Q: The target is a VOC family protein from Alphaproteobacteria: MLGVALLKVPVTDIDHAVAFYEEALGLAARFVAAEYGWAQLDGASVAIALYVPGRGGGDRSPGGSVDFHLSHDRLDELLSTVRRAAPDAAIHDNDDGSRSLEFTDPDGNSIKVMQRG

The starting antibody Fv, numbered sequentially along each chain, is: VH: EVQLVESGGGLVKPGGSLRLSCAASGYTIDEGITHWVRQAPGKGLEWIGYIFPVINKTHYNEKFKTRFTISVDKAKNSAYLQMNSLRAEDTAVYYCTRSTGRVRGLQYWGQGTLVTVSS VL: DIQMTQSPSSLSASVGDRVTITCRASEDINKYLAWYQQKPGKVPKLLIYDASKLHTGVPSRFSGTGSGTDYTLTISSLQPEDVATYFCQQFKSDERTFGQGTKLEIK

Predicted starting complex, target first:
Amino acid sequence: MLGVALLKVPVTDIDHAVAFYEEALGLAARFVAAEYGWAQLDGASVAIALYVPGRGGGDRSPGGSVDFHLSHDRLDELLSTVRRAAPDAAIHDNDDGSRSLEFTDPDGNSIKVMQRG
Amino acid sequence: EVQLVESGGGLVKPGGSLRLSCAASGYTIDEGITHWVRQAPGKGLEWIGYIFPVINKTHYNEKFKTRFTISVDKAKNSAYLQMNSLRAEDTAVYYCTRSTGRVRGLQYWGQGTLVTVSS
Amino acid sequence: DIQMTQSPSSLSASVGDRVTITCRASEDINKYLAWYQQKPGKVPKLLIYDASKLHTGVPSRFSGTGSGTDYTLTISSLQPEDVATYFCQQFKSDERTFGQGTKLEIK
Repeated sequence: MLGVALLKVPVTDIDHAVAFYEEALGLAARFVAAEYGWAQLDGASVAIALYVPGRGGGDRSPGGSVDFHLSHDRLDELLSTVRRAAPDAAIHDNDDGSRSLEFTDPDGNSIKVMQRG
Repeated sequence: EVQLVESGGGLVKPGGSLRLSCAASGYTIDEGITHWVRQAPGKGLEWIGYIFPVINKTHYNEKFKTRFTISVDKAKNSAYLQMNSLRAEDTAVYYCTRSTGRVRGLQYWGQGTLVTVSS
Repeated sequence: DIQMTQSPSSLSASVGDRVTITCRASEDINKYLAWYQQKPGKVPKLLIYDASKLHTGVPSRFSGTGSGTDYTLTISSLQPEDVATYFCQQFKSDERTFGQGTKLEIK
């Protein structure tokens, strides 16, 4: 049976990005190899990796929308945490009735967290 | 608890080959960078090379690059040092070590395995 | 590759003495330097990384300083259990070069 092993986010500085995602989303580092441009974060349903492009982990440039969305049961609770690292984070009420929390990481990656249920 | 155990050392004739094993426990071999280091009797430490399995990256001391190969077997949670064309000067205790990639240092060391190259 | 030169090659000191060991790199290593202790008959043990950061469980009498090409390991008050050979290692380049070692003995 196939599963998703991990999702990857391109970044420019591993240590800076690890600190950001821990503060914003509570994603604790499982494994950090900053000298090699790689880190893996725990705390989501699937492992999230951070990589520096061109170092073996991937080649996408940082910035813009990432190719996946996160989800969370309580966006209002999450917002206060996210704003400690990304003060401009906001919840949007979308036209289809869904809600999302949106913010930008230090490299300009746009992160979206969808409200579950 | 993180542990590294080397094995496979022994007596080998010049020109021969030997494969050393490094069995890891307390972590998965992918959760770090494995280095090989050797120490000839009465001498200092000599760095051989490393492997970072997650991105399949290796780097070798130029002195050994043509004769020594580092590999991993994730199923056995082990690293290996393949040594070919052995010479008398390769006689040493061989250590496997681990760095986490966050600390710029070799944090965990095995007990070492002795390789003797003699006719 | 980056060459590491330690001095002195050996030294003798008394219990309670302040001991310094130096390590010089052939080029700037940006504080990416580790210190190791190898007691007689034992495997090496990491003492200090990034030139000055004390590894977990290492006694506070050990300290490291330096930048650029010049680095120093200091033992503020030598203890009998500090008899060992000390090695530096650079982590600036992928070739993780060791110094030749400094043998420390008690008078």

A: All structures and effects discussed here are computed, with each design judged at its predicted interface, and none is measured.

Q: What does H:F52V do? This phenylalanine in CDR-H2 rests against the target's F31, A33, Y36 and W38.

A: The predicted effect is negative, and the mutant has no reliable pose. Valine is probably too short to fill this largely aromatic patch.

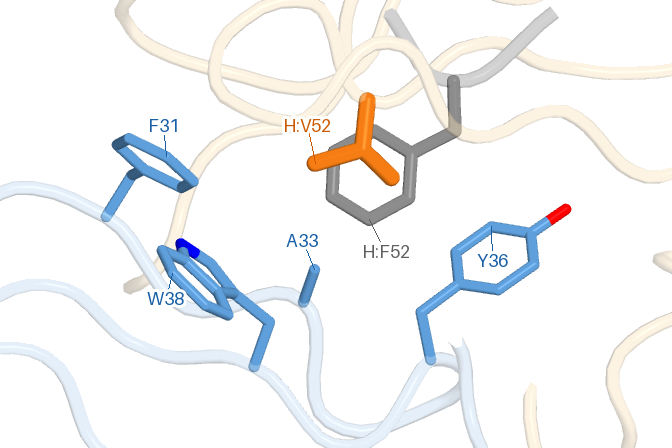
H:F52V beside target F31, A33, Y36 and W38, with the old side chain gray, the new one orange and the target blue. Each close-up shows one of several predicted models, with close polar atoms joined by dashes; the text goes by what most predictions agree on, which may be fewer bonds.

Q: In CDR-H3, H:R102 lies against target V32, and their backbones share a hydrogen bond. How does H:R102V fare?

A: Predicted affinity falls, with no dependable pose to inspect. Valine can still form backbone hydrogen bonds, so the loss may lie in arginine's reach or charge.

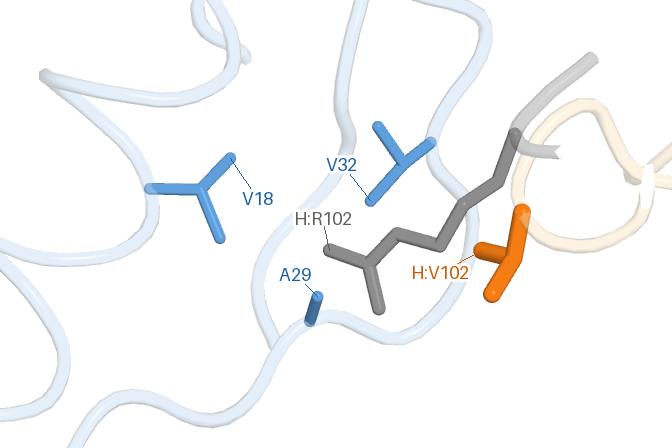
H:R102V with target V18, A29 and V32.

Q: What about H:Y50F/H:G101E? H:Y50 in CDR-H2 leans on target Y36, while H:G101 in CDR-H3 only grazes target V32, A33 and A34.

A: The pair is predicted to destabilize the complex, and its placement is uncertain. One change removes a hydroxyl and the other adds a charged side chain near target E35. Either could be responsible.

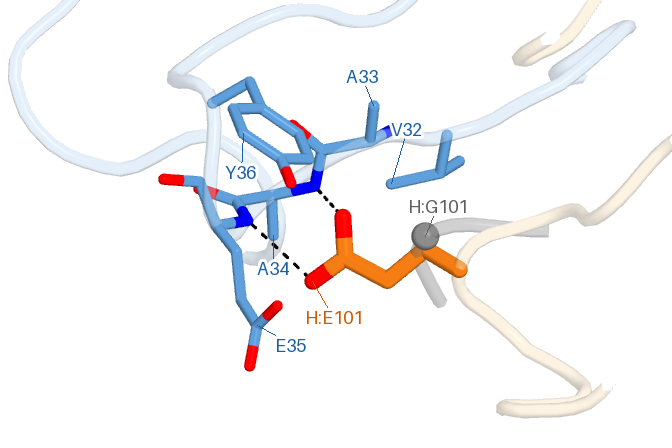
H:G101E with target V32, A33, A34, E35 and Y36.

Q: H:I55 in CDR-H2 contacts target W38 and G56. What happens with H:I55V?

A: The predicted effect is negative, and no clear pose emerges. Valine is one carbon smaller, which suggests that this position needs some reach.

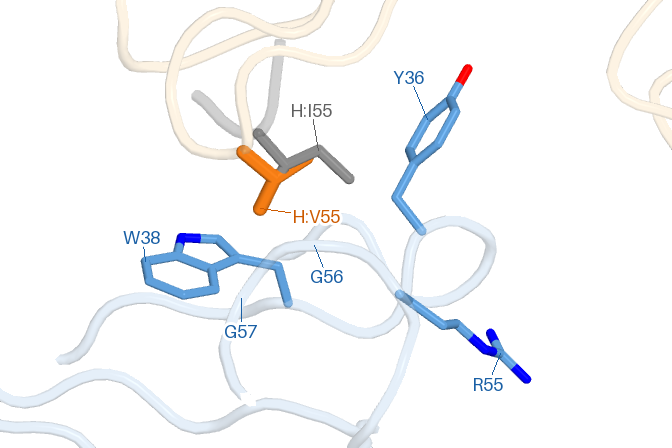
H:I55V with target Y36, W38, R55, G56 and G57.

Q: And H:F52I, replacing the ring that sits among target F31, A33, Y36 and W38?

A: Predicted affinity drops, again without a trustworthy pose. Like valine, isoleucine branches close to the backbone, a shape that may fit poorly here.

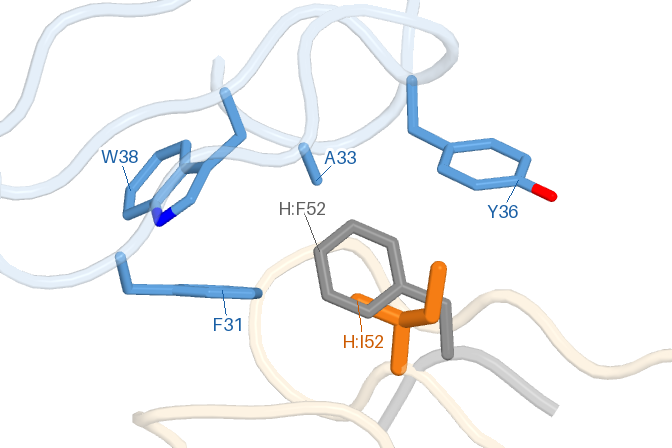
H:F52I with target F31, A33, Y36 and W38.

Q: H:E31F/H:F52L changes that same ring along with a CDR-H1 glutamate that forms a salt bridge with target R30. What is the result?

A: It is predicted to stabilize the complex and becomes the reference. H:F31 lies against target R30 and F31, H:L52 keeps contact with target F31 and Y36, and H:R102 gains a salt bridge to target D15. The new ring may repay the lost charge pair by burying more surface, and leucine branches farther out than valine or isoleucine. Neither change appears alone, so neither can take the credit.

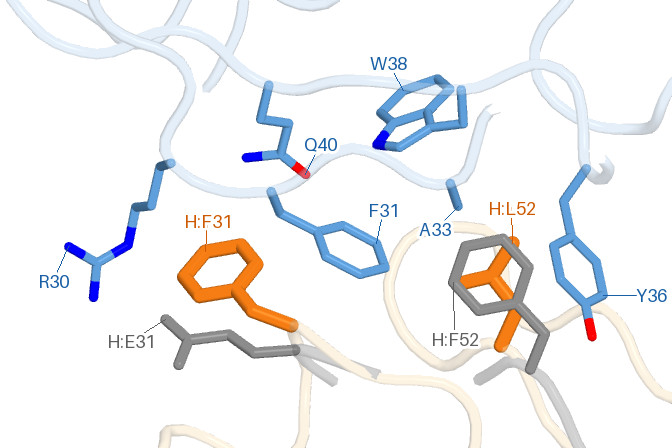
H:E31F/H:F52L with target R30, F31, A33, Y36, W38 and Q40.

Q: On this reference, H:Y50 still rests on target Y36. What does H:Y50H do?

A: The predicted effect is strongly negative, leaving no reliable pose. Histidine's smaller, more polar ring is probably a poorer partner for the target's tyrosine.

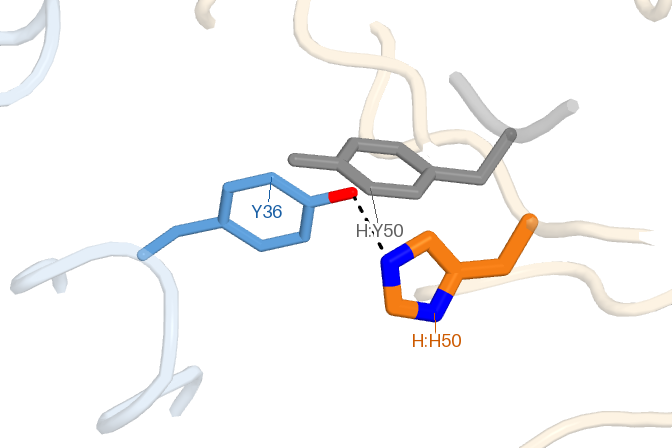
H:Y50H with target Y36.

Q: H:G101 now shares a backbone hydrogen bond with target A34. How about H:G101K?

A: Predicted affinity falls sharply, and the binding position is uncertain. Where backbones approach this closely, there may be no room for a side chain, or the loop may need glycine's flexibility.

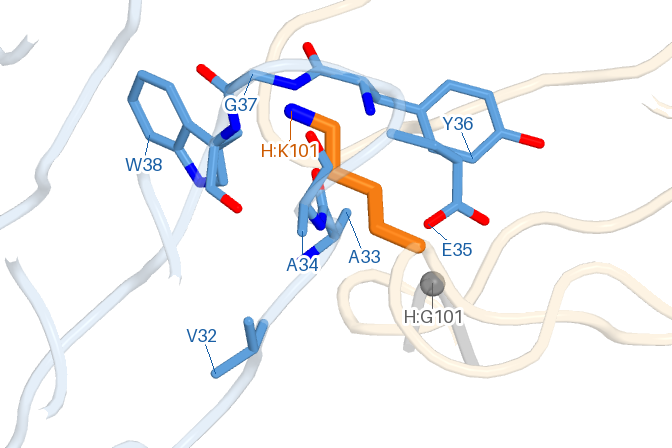
H:G101K laid onto the reference pose, with target V32, A33, A34, E35, Y36, G37 and W38.

Q: H:I55Q/H:G101W replaces the isoleucine touching target W38 and G56, and the glycine bonded to target A34. How does it do?

A: It is predicted to destabilize the complex severely and yields no dependable pose. Tryptophan could crowd the loop, and glutamine puts a polar group at a hydrophobic contact, but their effects cannot be separated.

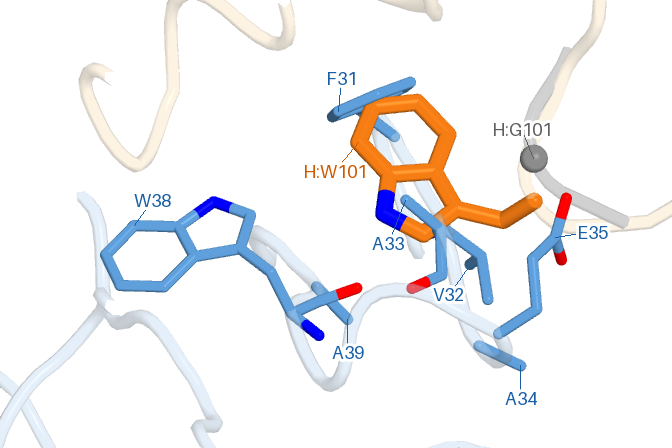
H:G101W laid onto the reference pose, with target F31, V32, A33, A34, E35, W38 and A39.

Q: H:I33 in CDR-H1 sits against target Y36. What follows from H:I33Y?

A: Predicted affinity rises, and this mutant is the new reference. H:Y33 lies on target A33 and E35 and hydrogen-bonds to E35, so both its ring and its hydroxyl seem useful.

The pose also shifts. Target Y36 gains a hydrogen bond from H:Y50 and contacts with H:I55 and H:K57. Meanwhile H:V54 and H:I55 leave target W38, and H:I55 leaves target G56. The benefit may come partly from this rearrangement.

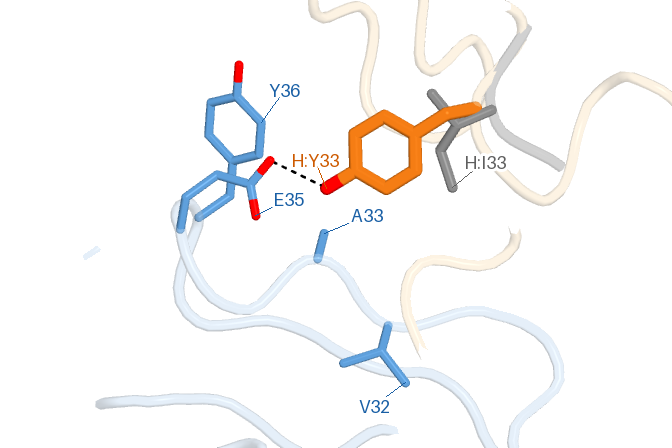
H:I33Y with target V32, A33, E35 and Y36, the old binder laid onto the new pose.

Q: In CDR-L3, L:D94 sits close to target E35, another negative charge. What does L:D94Y do?

A: The predicted effect is positive, and the change is carried forward. L:Y94 settles against target E35 and Y36, likely replacing charge repulsion with useful packing.

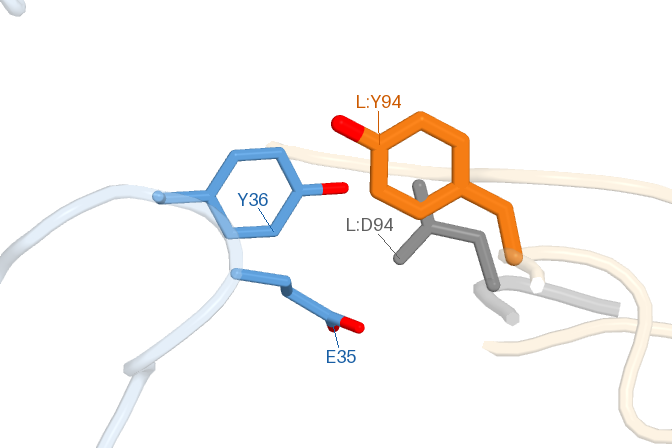
L:D94Y with target E35 and Y36.

Q: What about H:Y50V/H:R104K? H:Y50 hydrogen-bonds to target Y36, and H:R104 in CDR-H3 forms a salt bridge with target D15.

A: Predicted affinity falls steeply, and no clear pose remains. Valine gives up both ring and hydroxyl, while lysine keeps the charge but changes its reach and geometry. The earlier H:Y50H result makes the tyrosine loss a plausible cause, though lysine may contribute.

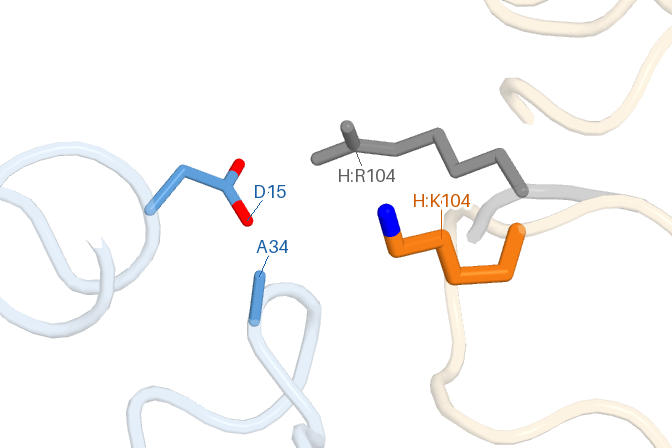
H:R104K laid onto the reference pose, with target D15 and A34.

Q: Since the shift, H:I55 rests on target Y36. How does H:I55M fare?

A: It is predicted to stabilize the complex and takes over as the reference. H:M55 keeps target Y36 and also reaches target F31 and W38. A longer, flexible hydrophobic side chain seems to suit these rings, consistent with the earlier loss on shortening to valine.

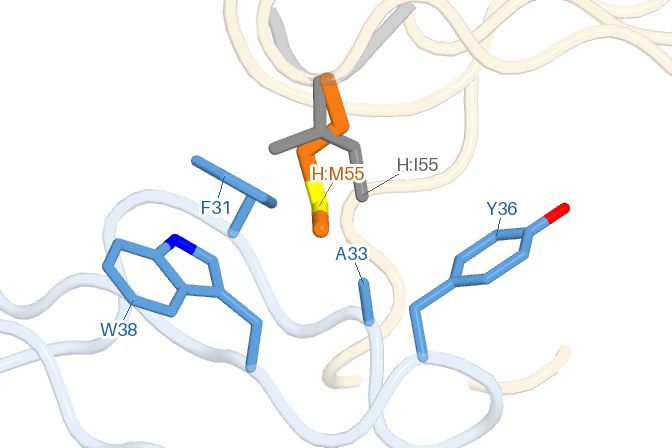
H:I55M with target F31, A33, Y36 and W38.

Q: L:Y32 in CDR-L1 just brushes target D15. What does L:Y32F do?

A: The predicted effect is about neutral, so the reference stays. L:F32 makes no persistent contact with the target, and the hydroxyl apparently contributes little.

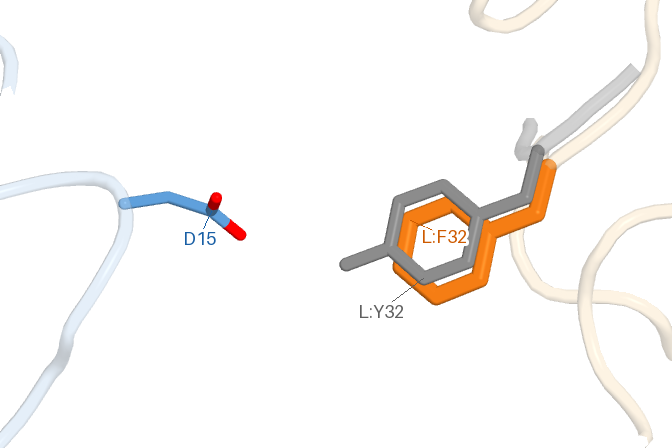
L:Y32F with target D15.

Q: Which design is best overall?

A: The one carrying H:E31F/H:I33Y/H:F52L/H:I55M/L:D94Y. Its predicted affinity is far above that of the start, and its interface is modelled with confidence.

Its sequence is: VH: EVQLVESGGGLVKPGGSLRLSCAASGYTIDFGYTHWVRQAPGKGLEWIGYILPVMNKTHYNEKFKTRFTISVDKAKNSAYLQMNSLRAEDTAVYYCTRSTGRVRGLQYWGQGTLVTVSS VL: DIQMTQSPSSLSASVGDRVTITCRASEDINKYLAWYQQKPGKVPKLLIYDASKLHTGVPSRFSGTGSGTDYTLTISSLQPEDVATYFCQQFKSYERTFGQGTKLEIK

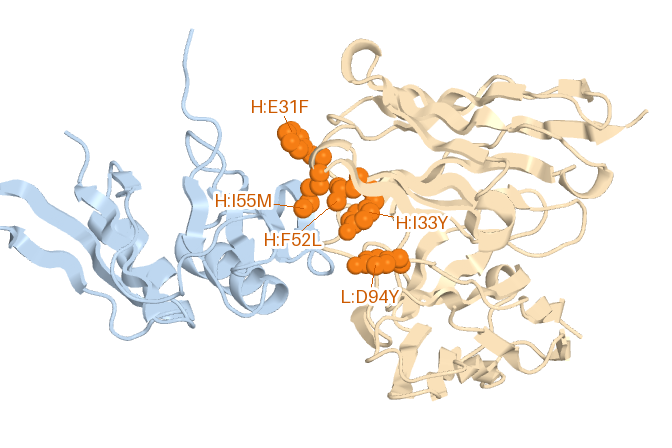
The final complex, with the target pale blue, the binder pale orange and the side chains that differ from the start as orange spheres.

Q: What does this target want from a binder?

A: The predictions favor hydrophobic cover for target F31, Y36 and W38. H:F31, H:L52 and H:V54 meet target F31, and the long H:M55 spans the whole aromatic patch. Target Y36 also takes a hydrogen bond from H:Y50 and packing from H:L52 and H:K57. Around target E35, they favor tyrosines at H:33 and L:94, alongside a salt bridge from L:R96.

In CDR-H3, they favor close backbone contact, with H:T100 hydrogen-bonded to target V32 and glycine kept at H:101. Arginines meet the acidic helix residues: H:R104 pairs with target D15, and H:R102 pairs with target E22 while lying across target V18, A29 and V32.

The predictions argue against valine or isoleucine at H:52, valine at H:55 or H:102, replacing H:Y50, adding a long side chain at H:101, and placing a negative charge beside target E35.